# Redesigning an antibody against an excisionase-family protein, one swap at a time

The target is an excisionase family DNA binding protein from Eubacteriales, possibly one domain of a longer chain. Proteins of this family are typically small and bind DNA.

Target sequence: MMEMYTVAEVSKKLRVRKSFVYELIYTRRLKALKLSERRIRIPSTALDEFIEKFSEEDEEEKGNYKAAGK

The binder is an antibody Fv, a heavy chain (HC) paired with a light chain (LC). Residues are numbered sequentially along each chain as shown, not by an antibody scheme.

Starting binder, HC then LC: VH: QVQLKESGPDLVQPSQTLSLTCTVSGFPVSKYRMHWVRQPPGKGLEWVGTLFDNGATLYNSALKSRLSISRDTSKNQVFLKLSSLETEDTAMYYCTRDPAGFSDELYIAYWGQGTSVTVSS VL: DIQMTQTTSSLSASLGDRVTFSCRASQDIDDDLNWYQQKPDGTVKLLIFYASNLYSGVPSRFSGSGSGTDYSLTIANLEQEDFATYFCQQGYRGPWTFGSGTKLEIK

Here is the predicted structure of the unmutated complex.
């Protein structure tokens, strides 16, 4: 059964700021369902795909990342 | 050294399309989050849209139907096109850059000098 | 959309004074609050990011504070170069809206 997460839940699971989750959605790195401009749901499968793809990226791509407070 | 310079027409007519170019130097445009910000005369700053490092875009909802932001990475240029111009589109237009292309904070570290656009019949 | 409110449109102060600018967000923005300075010639510079972090090269007489919905920028020991317009902006989520600005004028 596929779970549907909020931005806050993904923020907690990834231990990142909510603004970072929004950045992932805006750049299409994290697939999301937009029920409205501010009502967003993230399928558990989308989160799994993001985690897998992010862990496979080369050093240069990871080197451009700047996590605020993380 | 990071430089951003806006260029384009200073006077355009209503219903026409505004085309602005931002020519950058000191960094590759494809590595950074770039924004267009405008300021109507005597008013505050208004975010127009963002072009992300990977080519994704996000637009001001009030402008979205008329707005296109794109880039040419080989020329190190960012473009703004705003169609169906109205007199309310008269503003100073700024090309801007964040310190990083992929981050969880948005803050605009680098600003162009701006280019003045008047929409008048 | 998150609205950013700067209710004071202008302030008057003298050289050497301490002034404080206020900014209120329409919802909690998780300290993702930026401050910018715009000089009369139209040039804009970043001062503060994430509510209280001083951007590189900005004089230490500038400071930011606040959390949740209420934020402030303070300039201690005003200098001639500080007479400008100050804008807040939320960086929490798009659209990344600005406040209307507060103009600082010299007496």
């Amino acid at each position: 059964m596929m779970e549907m997460y909020t931005v806050a839940e993904v923020s907690k699971k990834l231990r990142v700021r909510k603004s970072f989750v929004y950045e992932l959605i805006y750049t299409r790195r994290l697939k999301a369902l937009k029920l409205s401009e501010r009502r967003i749901r993230i399928p558990s499968t989308a989160l799994d795909e993001f985690i897998e793809k992010f862990s496979e990226e080369d050093e240069e791509e990871k080197g451009n990342y700047k996590a605020a407070g993380k | 050294q990071v430089q951003l310079k806006e260029s384009g027409p200073d006077l355009v007519q209503p219903s026409q399309t505004l085309s602005l170019t931002c020519t950058v130097s000191g960094f590759p445009v494809s590595k950074y989050r770039m924004h267009w910000v405008r300021q109507p005369p005597g008013k505050g700053l208004e975010w127009v849209g963002t072009l992300f490092d990977n080519g994704a875009t996000l637009y001001n909802s009030a402008l979205k139907s008329r707005l296109s932001i794109s880039r040419d990475t080989s020329k190190n240029q960012v473009f703004l096109k705003l169609s169906s111009l109205e007199t309310e589109d008269t503003a100073m237009y700024y090309c801007t850059r964040d310190p990083a292309g992929f981050s969880d904070e948005l803050y605009i570290a680098y600003w162009g000098q701006g280019t003045s656009v008047t929409v008048s019949s | 959309d998150i609205q950013m409110t700067q209710t004071t449109s202008s302030l008057s102060a003298s050289l050497g004074d301490r002034v404080t600018f206020s900014c209120r967000a329409s919802q909690d923005i998780d300290d993702d609050l930026n401050w910018y300075q715009q000089k009369p010639d139209g040039t804009v510079k970043l001062l503060i990011f994430y509510a209280s972090n001083l951007y590189s090269g900005v004089p230490s007489r500038f400071s930011g504070s606040g959390s949740g919905t209420d934020y402030s920028l303070t300039i201690a020991n005003l200098e001639q170069e500080d007479f400008a317009t100050y804008f807040c902006q939320q960086g929490y989520r798009g659209p990344w809206t600005f406040g209307s600005g507060t103009k600082l004028e010299i007496k």

The structures and the binding outcomes below were all computed with a model; none was measured.

## The site

The antibody sat over the target's first helices and the loops beside them. This surface mixes aromatic residues (Phe20, Tyr22, Tyr26) with positive charges (Arg17, Lys18, Arg29) and an acid, Glu23. In the starting model, HC CDR2 covered Tyr26 and Thr27, HC CDR3 reached Phe20 and Arg17, and the LC loops lay along Arg17, Lys18, Tyr22 and Tyr26. Each candidate below was built on the best design so far, called the template.

## HC CDR2, beside Thr27 and Arg29

The first candidate carried HC N54D. Its predicted consequence for complex formation was a large loss, so the template stayed as it was. In the template, the Asn54 side chain hydrogen-bonded to the backbone of the target's Thr27. With Asp54 the model gave no placement reliable enough to read contacts from. Asn and Asp are close in size, so the added negative charge is the likelier problem.

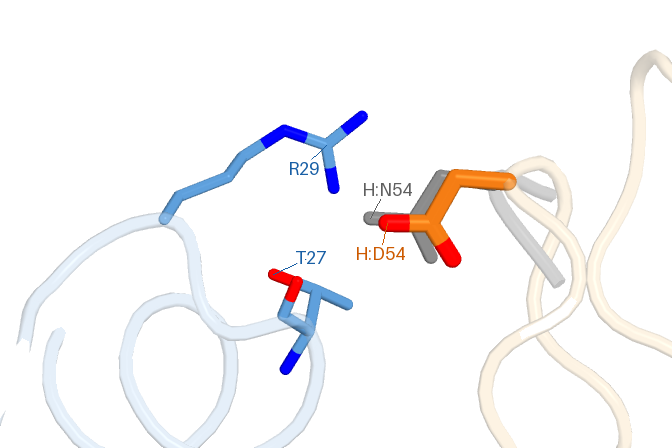
Close-up of HC N54D near the target's Thr27 and Arg29, with the old side chain in gray, the new one in orange and the target in blue. Throughout, dashed lines are the polar contacts of just the one model drawn; the text counts only contacts that most of the models share.

Next door, the second candidate tried HC D53V. The affinity of this variant, set against the template, was predicted to come out behind, and the swap was dropped. Asp53 had formed a salt bridge with the target's Arg29, while Val53 made no steady contact with the target. An uncharged side chain cannot pair with arginine, which probably accounts for the loss.

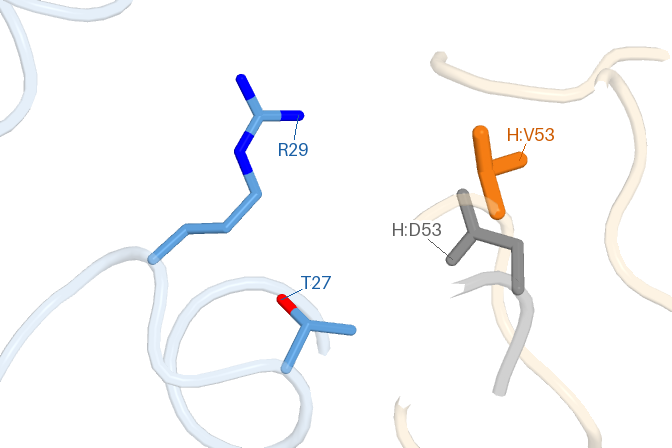
Close-up of HC D53V near the target's Thr27 and Arg29.

## The CDR3 loops of both chains

HC P99E came next, near the start of HC CDR3. With it in place, the binder was predicted to underperform the template, which was kept. Neither Pro99 nor Glu99 made a steady contact with the target, so the contacts leave this result unexplained.

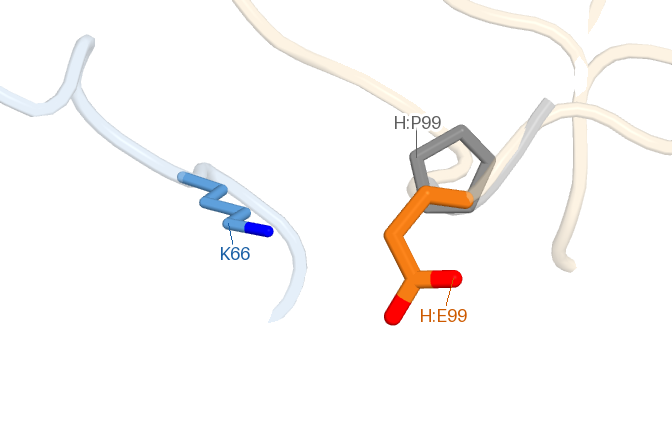
Close-up of HC P99E, with the target's Lys66 drawn.

The following candidate joined two swaps, HC S103T and LC Y92W. Together they likely disfavored complex formation, according to the model, and neither was carried forward. Ser103 had packed against the target's Lys66, but Thr103 made only marginal contact with Phe20. Trp92 kept Tyr92's contacts with Lys18 and Tyr22. The whole pose also shifted: HC Phe102 and Asp104 exchanged some contacts for others, and the backbone hydrogen bond from LC Gly94 to Tyr26 disappeared. The loss can't be pinned on either swap.

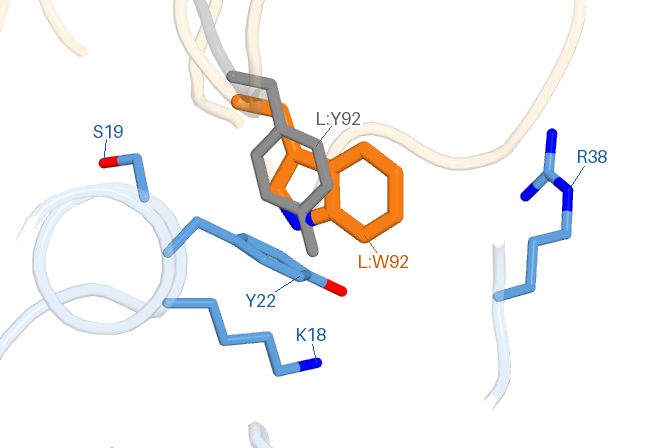
Close-up of LC Y92W near the target's Lys18, Ser19, Tyr22 and Arg38.

So here's the deal with LC G94S, the next candidate: it was predicted to bind the target about the same, and the template did not change. Ser94 kept the backbone hydrogen bond to Tyr26 and also packed against that residue. As the pose moved, HC Leu106 picked up Ser19 and Phe20, while HC Phe52 lost Tyr26 and HC Asn54 lost its bond to Thr27. These gains and losses may roughly have cancelled.

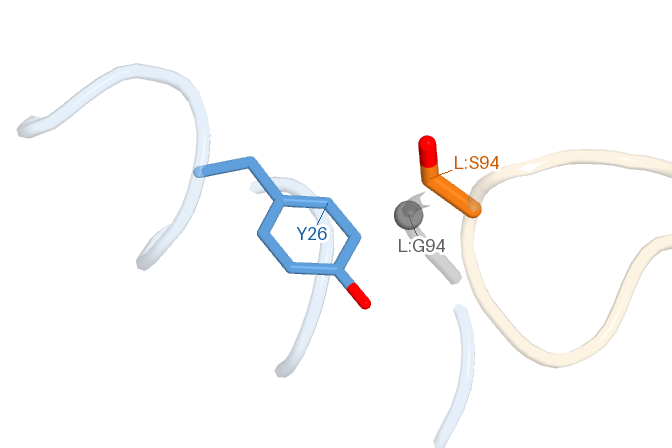
Close-up of LC G94S near the target's Tyr26.

Another pair followed, HC F102D/D104T. Carrying both, the binder was expected to attach with equal firmness, and the template stayed. That is surprising. Phe102 had packed across Phe20, Glu23, Leu24, Arg29 and Tyr65, and Asp102 held none of them steadily. Asp104 had paired with Arg17, and Thr104 kept only Phe20. The contacts don't show what made up for this.

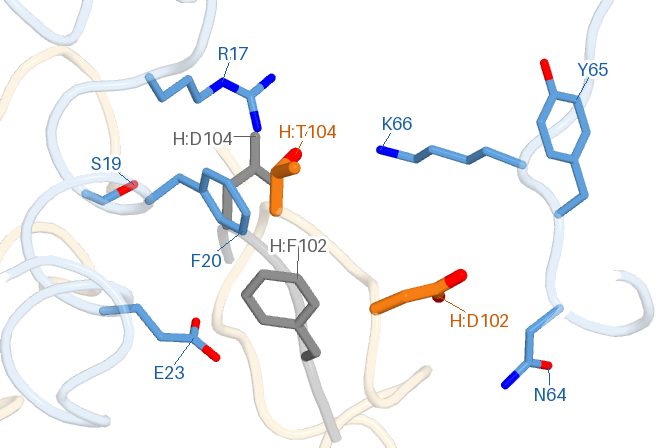
Close-up of HC F102D/D104T, with the target's Arg17, Ser19, Phe20, Glu23, Asn64, Tyr65 and Lys66 drawn.

HC L106K was tried farther along the same loop. Its predicted consequence for complex formation was a gain, and it became part of the template. Leu106 had made no steady contact with the target. Lys106 packed against Ser19 and formed a salt bridge with Glu23, and this pairing of opposite charges probably helped. Nearby, the Asp104 side chain now hydrogen-bonded to the backbone of Arg17 instead of Ala68, while HC Phe52 and LC Trp96 lost their packing on Tyr26.

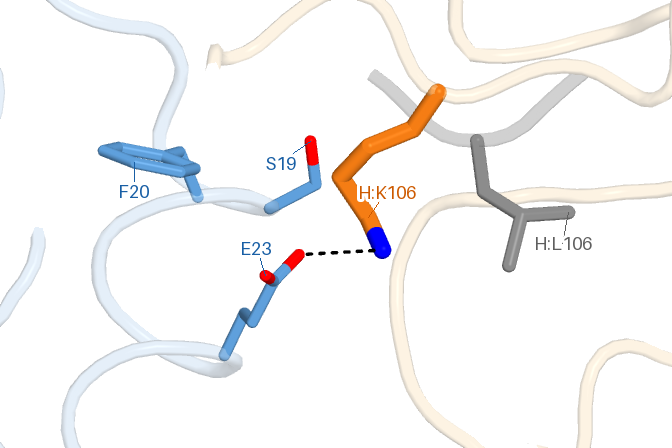
Close-up of HC L106K near the target's Ser19, Phe20 and Glu23.

## LC CDR2 and CDR3, with a return to HC CDR2

On the new template, LC Y50T and G94D were tried together. The affinity of this variant was predicted to come out even with the template's, so neither swap was adopted. Tyr50 had packed on Arg17, where the smaller Thr50 made only slight contact. Asp94 lost Gly94's backbone hydrogen bond to Tyr26. Elsewhere, LC Asp30 gained a salt bridge with Arg17 and LC Asp32 a hydrogen bond to Ser19, which may have offset the losses.

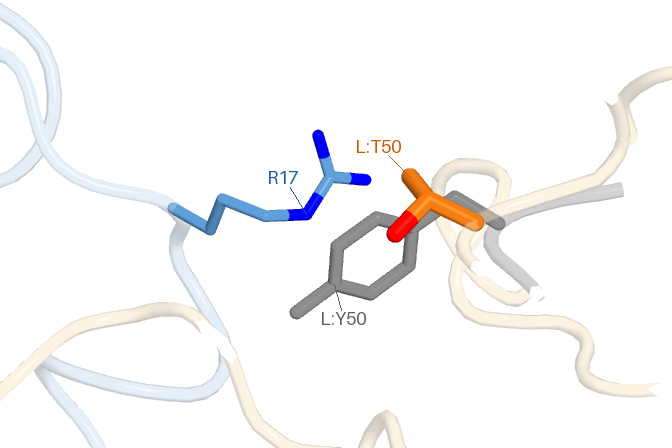
Close-up of LC Y50T near the target's Arg17.

The next candidate paired HC A56V with LC Y92F. With both in place, the binder was predicted to outperform the template, and both were carried forward. Ala56 had packed on Thr27 alone, while Val56 reached Tyr26 as well. Phe92 kept the contacts with Lys18 and Tyr22 that Tyr92 had made. Both swaps make the binder more hydrophobic beside target aromatics, which may suit this surface, but the pairing hides how much each contributed.

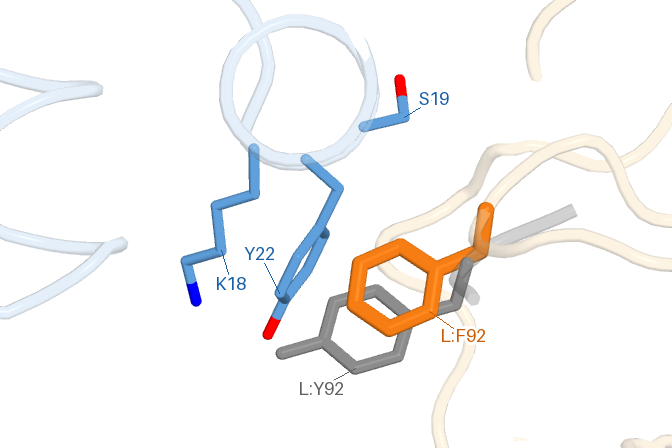
Close-up of LC Y92F near the target's Lys18, Ser19 and Tyr22.

## HC position 106 and LC position 93

HC K106N revisited the lysine now in the template. The swap likely disfavored complex formation, and the predicted drop was large, so Lys106 stayed. Asn106 made only slight contact with Ser19 and Glu23, and the salt bridge to Glu23 was gone. The pose shifted too, and new contacts from HC Glu105, LC Gly94 and LC Trp96 did not rescue it. Asparagine is polar but uncharged, so the missing positive charge is the likeliest reason.

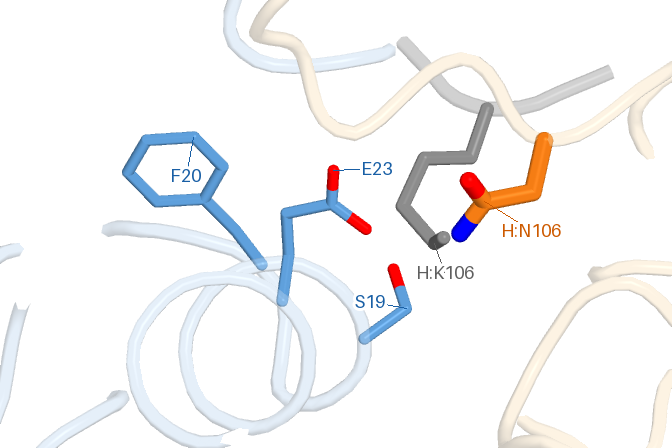
Close-up of HC K106N near the target's Ser19, Phe20 and Glu23.

So what about LC R93Y? It was predicted to bind the target about the same, and the template was left alone. Arg93 and Tyr93 both packed on the target's Tyr22. That shared contact may be why the change of side chain mattered so little.

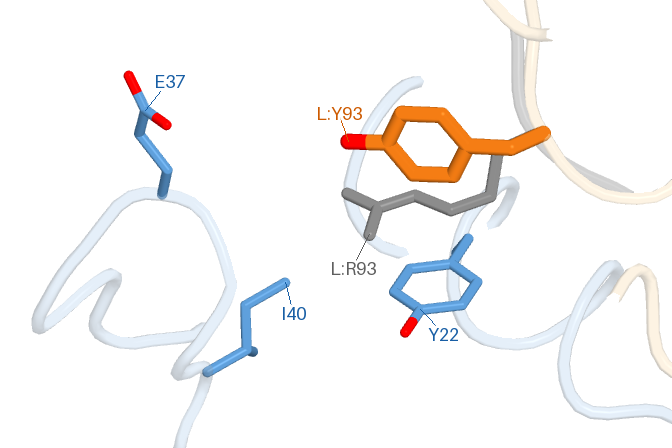
Close-up of LC R93Y near the target's Tyr22, Glu37 and Ile40.

## HC CDR2 and CDR3 around the aromatic patch

A candidate with HC T57V/F102P came next. Carrying both, the binder was expected to attach less firmly, and the template stayed. Thr57 had made a backbone hydrogen bond to Tyr26, and Val57 made no steady contact. In this template Phe102 packed among Phe20, Leu24, Arg29, Phe50 and Phe54, while Pro102 only grazed Phe20, Glu23 and Arg29. Losing the aromatic ring may have hurt, but the two swaps can't be separated.

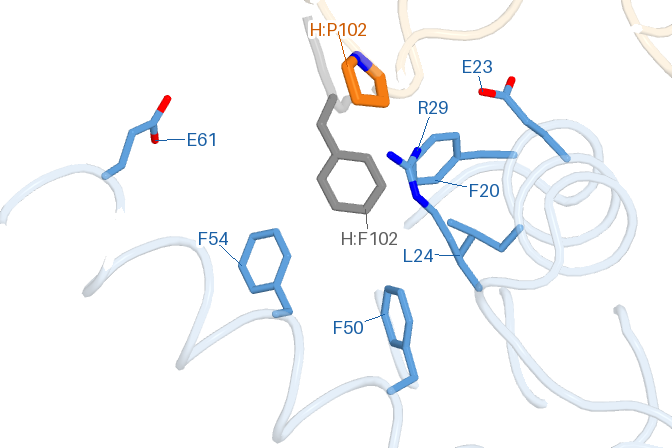
Close-up of HC F102P, with the target's Phe20, Glu23, Leu24, Arg29, Phe50, Phe54 and Glu61 drawn.

HC S103D followed, one position along. Its predicted consequence for complex formation was a loss, and Ser103 was retained. Ser103 had made only marginal contact with Phe20, and Asp103 did much the same while also brushing Ala68. The contacts hardly changed, so they don't explain the result.

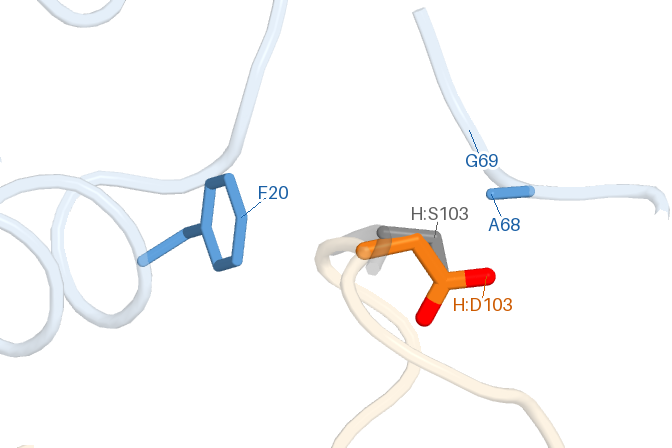
Close-up of HC S103D near the target's Phe20, Ala68 and Gly69.

Back in HC CDR2, the next candidate carried F52I. Its affinity was predicted to come out behind the template's, so Phe52 stayed. Phe52 had packed on Glu23, Tyr26 and Thr27, and Ile52 kept only Thr27. The Asn54 hydrogen bond to Thr27's backbone was lost as well. Isoleucine is smaller and has no aromatic ring, which probably left Tyr26 less well covered.

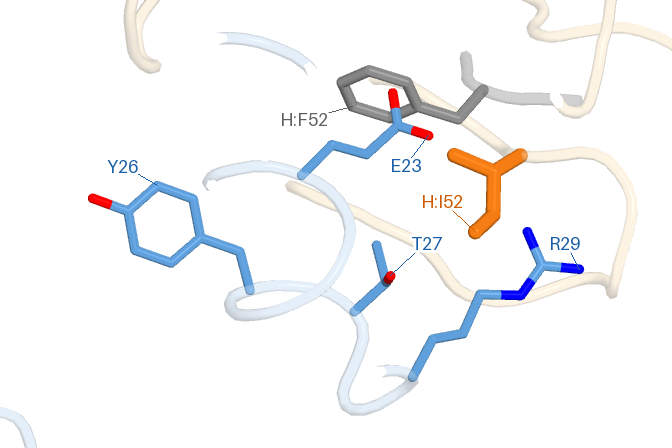
Close-up of HC F52I near the target's Glu23, Tyr26, Thr27 and Arg29.

HC D104T was then tried by itself. With it in place, the binder was predicted to underperform the template, which kept its aspartate. Thr104 still packed on Val16 and Phe20 but lost Asp104's packing on Arg17 and its hydrogen bond to that residue's backbone. New contacts from LC Gly94 and Trp96 to Tyr26 did not make up the difference. An acid probably suits the space beside Arg17 better than a neutral side chain, though the same swap had cost nothing overall when paired with F102D on the earlier template.

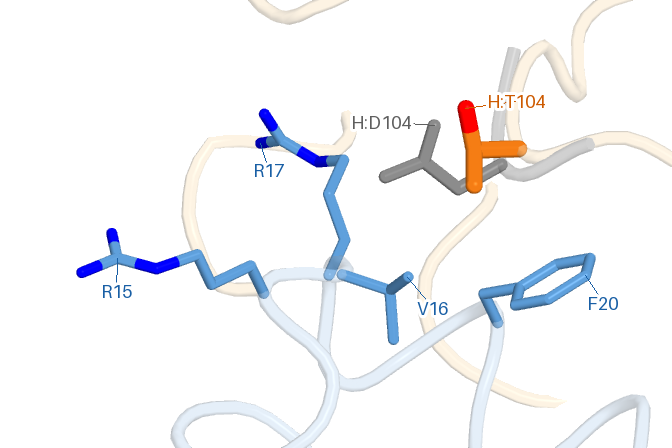
Close-up of HC D104T near the target's Arg15, Val16, Arg17 and Phe20.

F102P returned in a new pairing, HC L58Y/F102P. The combination likely disfavored complex formation, the model indicated, and it was not adopted. Tyr58 packed on Tyr26 just as Leu58 had. Pro102 again gave up most of Phe102's aromatic contacts, which is the more visible change, although neither swap was tested alone.

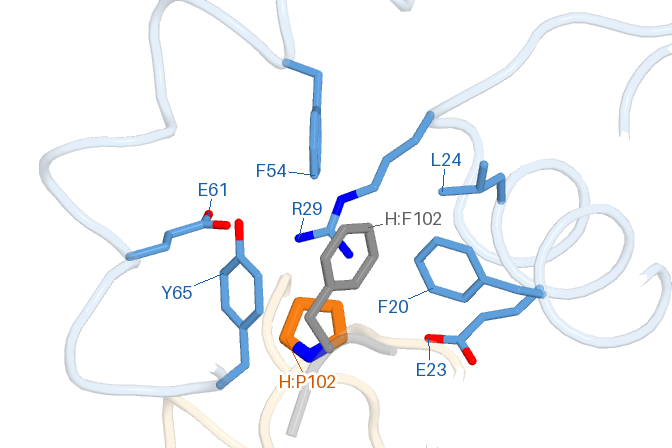
Close-up of HC F102P, with the target's Phe20, Glu23, Leu24, Arg29, Phe54, Glu61 and Tyr65 drawn.

## The turn in LC CDR3

LC P95G changed a residue that made no steady contact with the target, before or after. Here's the deal with this variant: it was predicted to bind the target better, and it joined the template. The Lys106 side chain gained a hydrogen bond to Ser19's backbone and packed on Glu23, and LC Phe92 reached Ser19. Glycine is more flexible than proline, so the loop may have settled more easily, though the contacts can't confirm it.

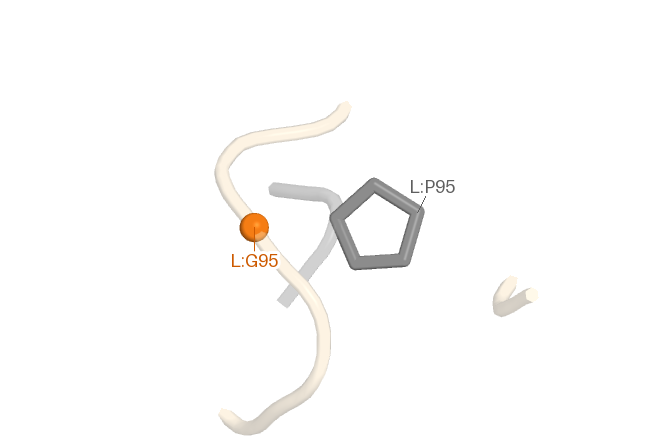
Close-up of LC P95G, with no target residue close enough to be drawn.

## The finished design

That last candidate is the overall best. It carries HC A56V/L106K and LC Y92F/P95G, and its predicted binding is far better than the starting design's.

Final binder, HC then LC: VH: QVQLKESGPDLVQPSQTLSLTCTVSGFPVSKYRMHWVRQPPGKGLEWVGTLFDNGVTLYNSALKSRLSISRDTSKNQVFLKLSSLETEDTAMYYCTRDPAGFSDEKYIAYWGQGTSVTVSS VL: DIQMTQTTSSLSASLGDRVTFSCRASQDIDDDLNWYQQKPDGTVKLLIFYASNLYSGVPSRFSGSGSGTDYSLTIANLEQEDFATYFCQQGFRGGWTFGSGTKLEIK

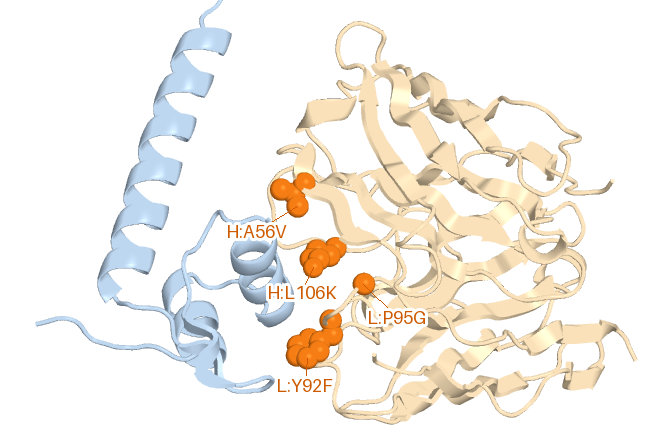
The whole final complex, with the target in pale blue, the binder in pale orange and the side chains that differ from the start as orange spheres.

## What this target wants from a binder

The predictions favor matching charges first. HC position 106 wants a lysine facing Glu23, since both leucine and asparagine ranked lower there. HC position 53 wants an acid for Arg29. An acid at HC position 104 also looks favorable beside Arg17, with some doubt because of the earlier paired result.

Between those charges, the predictions favor hydrophobic cover. HC position 52 wants phenylalanine over Tyr26 and Thr27. Phenylalanine at HC position 102 suits the patch around Phe20, Phe50 and Phe54, but it was only ever replaced alongside other swaps, and one of those pairs cost nothing. Valine at HC position 56 and phenylalanine at LC position 92 are reasonable choices that were tested only together.

HC position 54 wants a neutral asparagine for Thr27's backbone, and aspartate there is the clearest thing to avoid. Acids at HC positions 99 and 103 were also disfavored, for reasons the contacts don't show. LC position 93 accepted either arginine or tyrosine, and LC position 94 took serine without a predicted penalty. Finally, LC position 95 favored glycine without touching the target, a reminder that a loop's own shape can matter as much as the residues that make contact.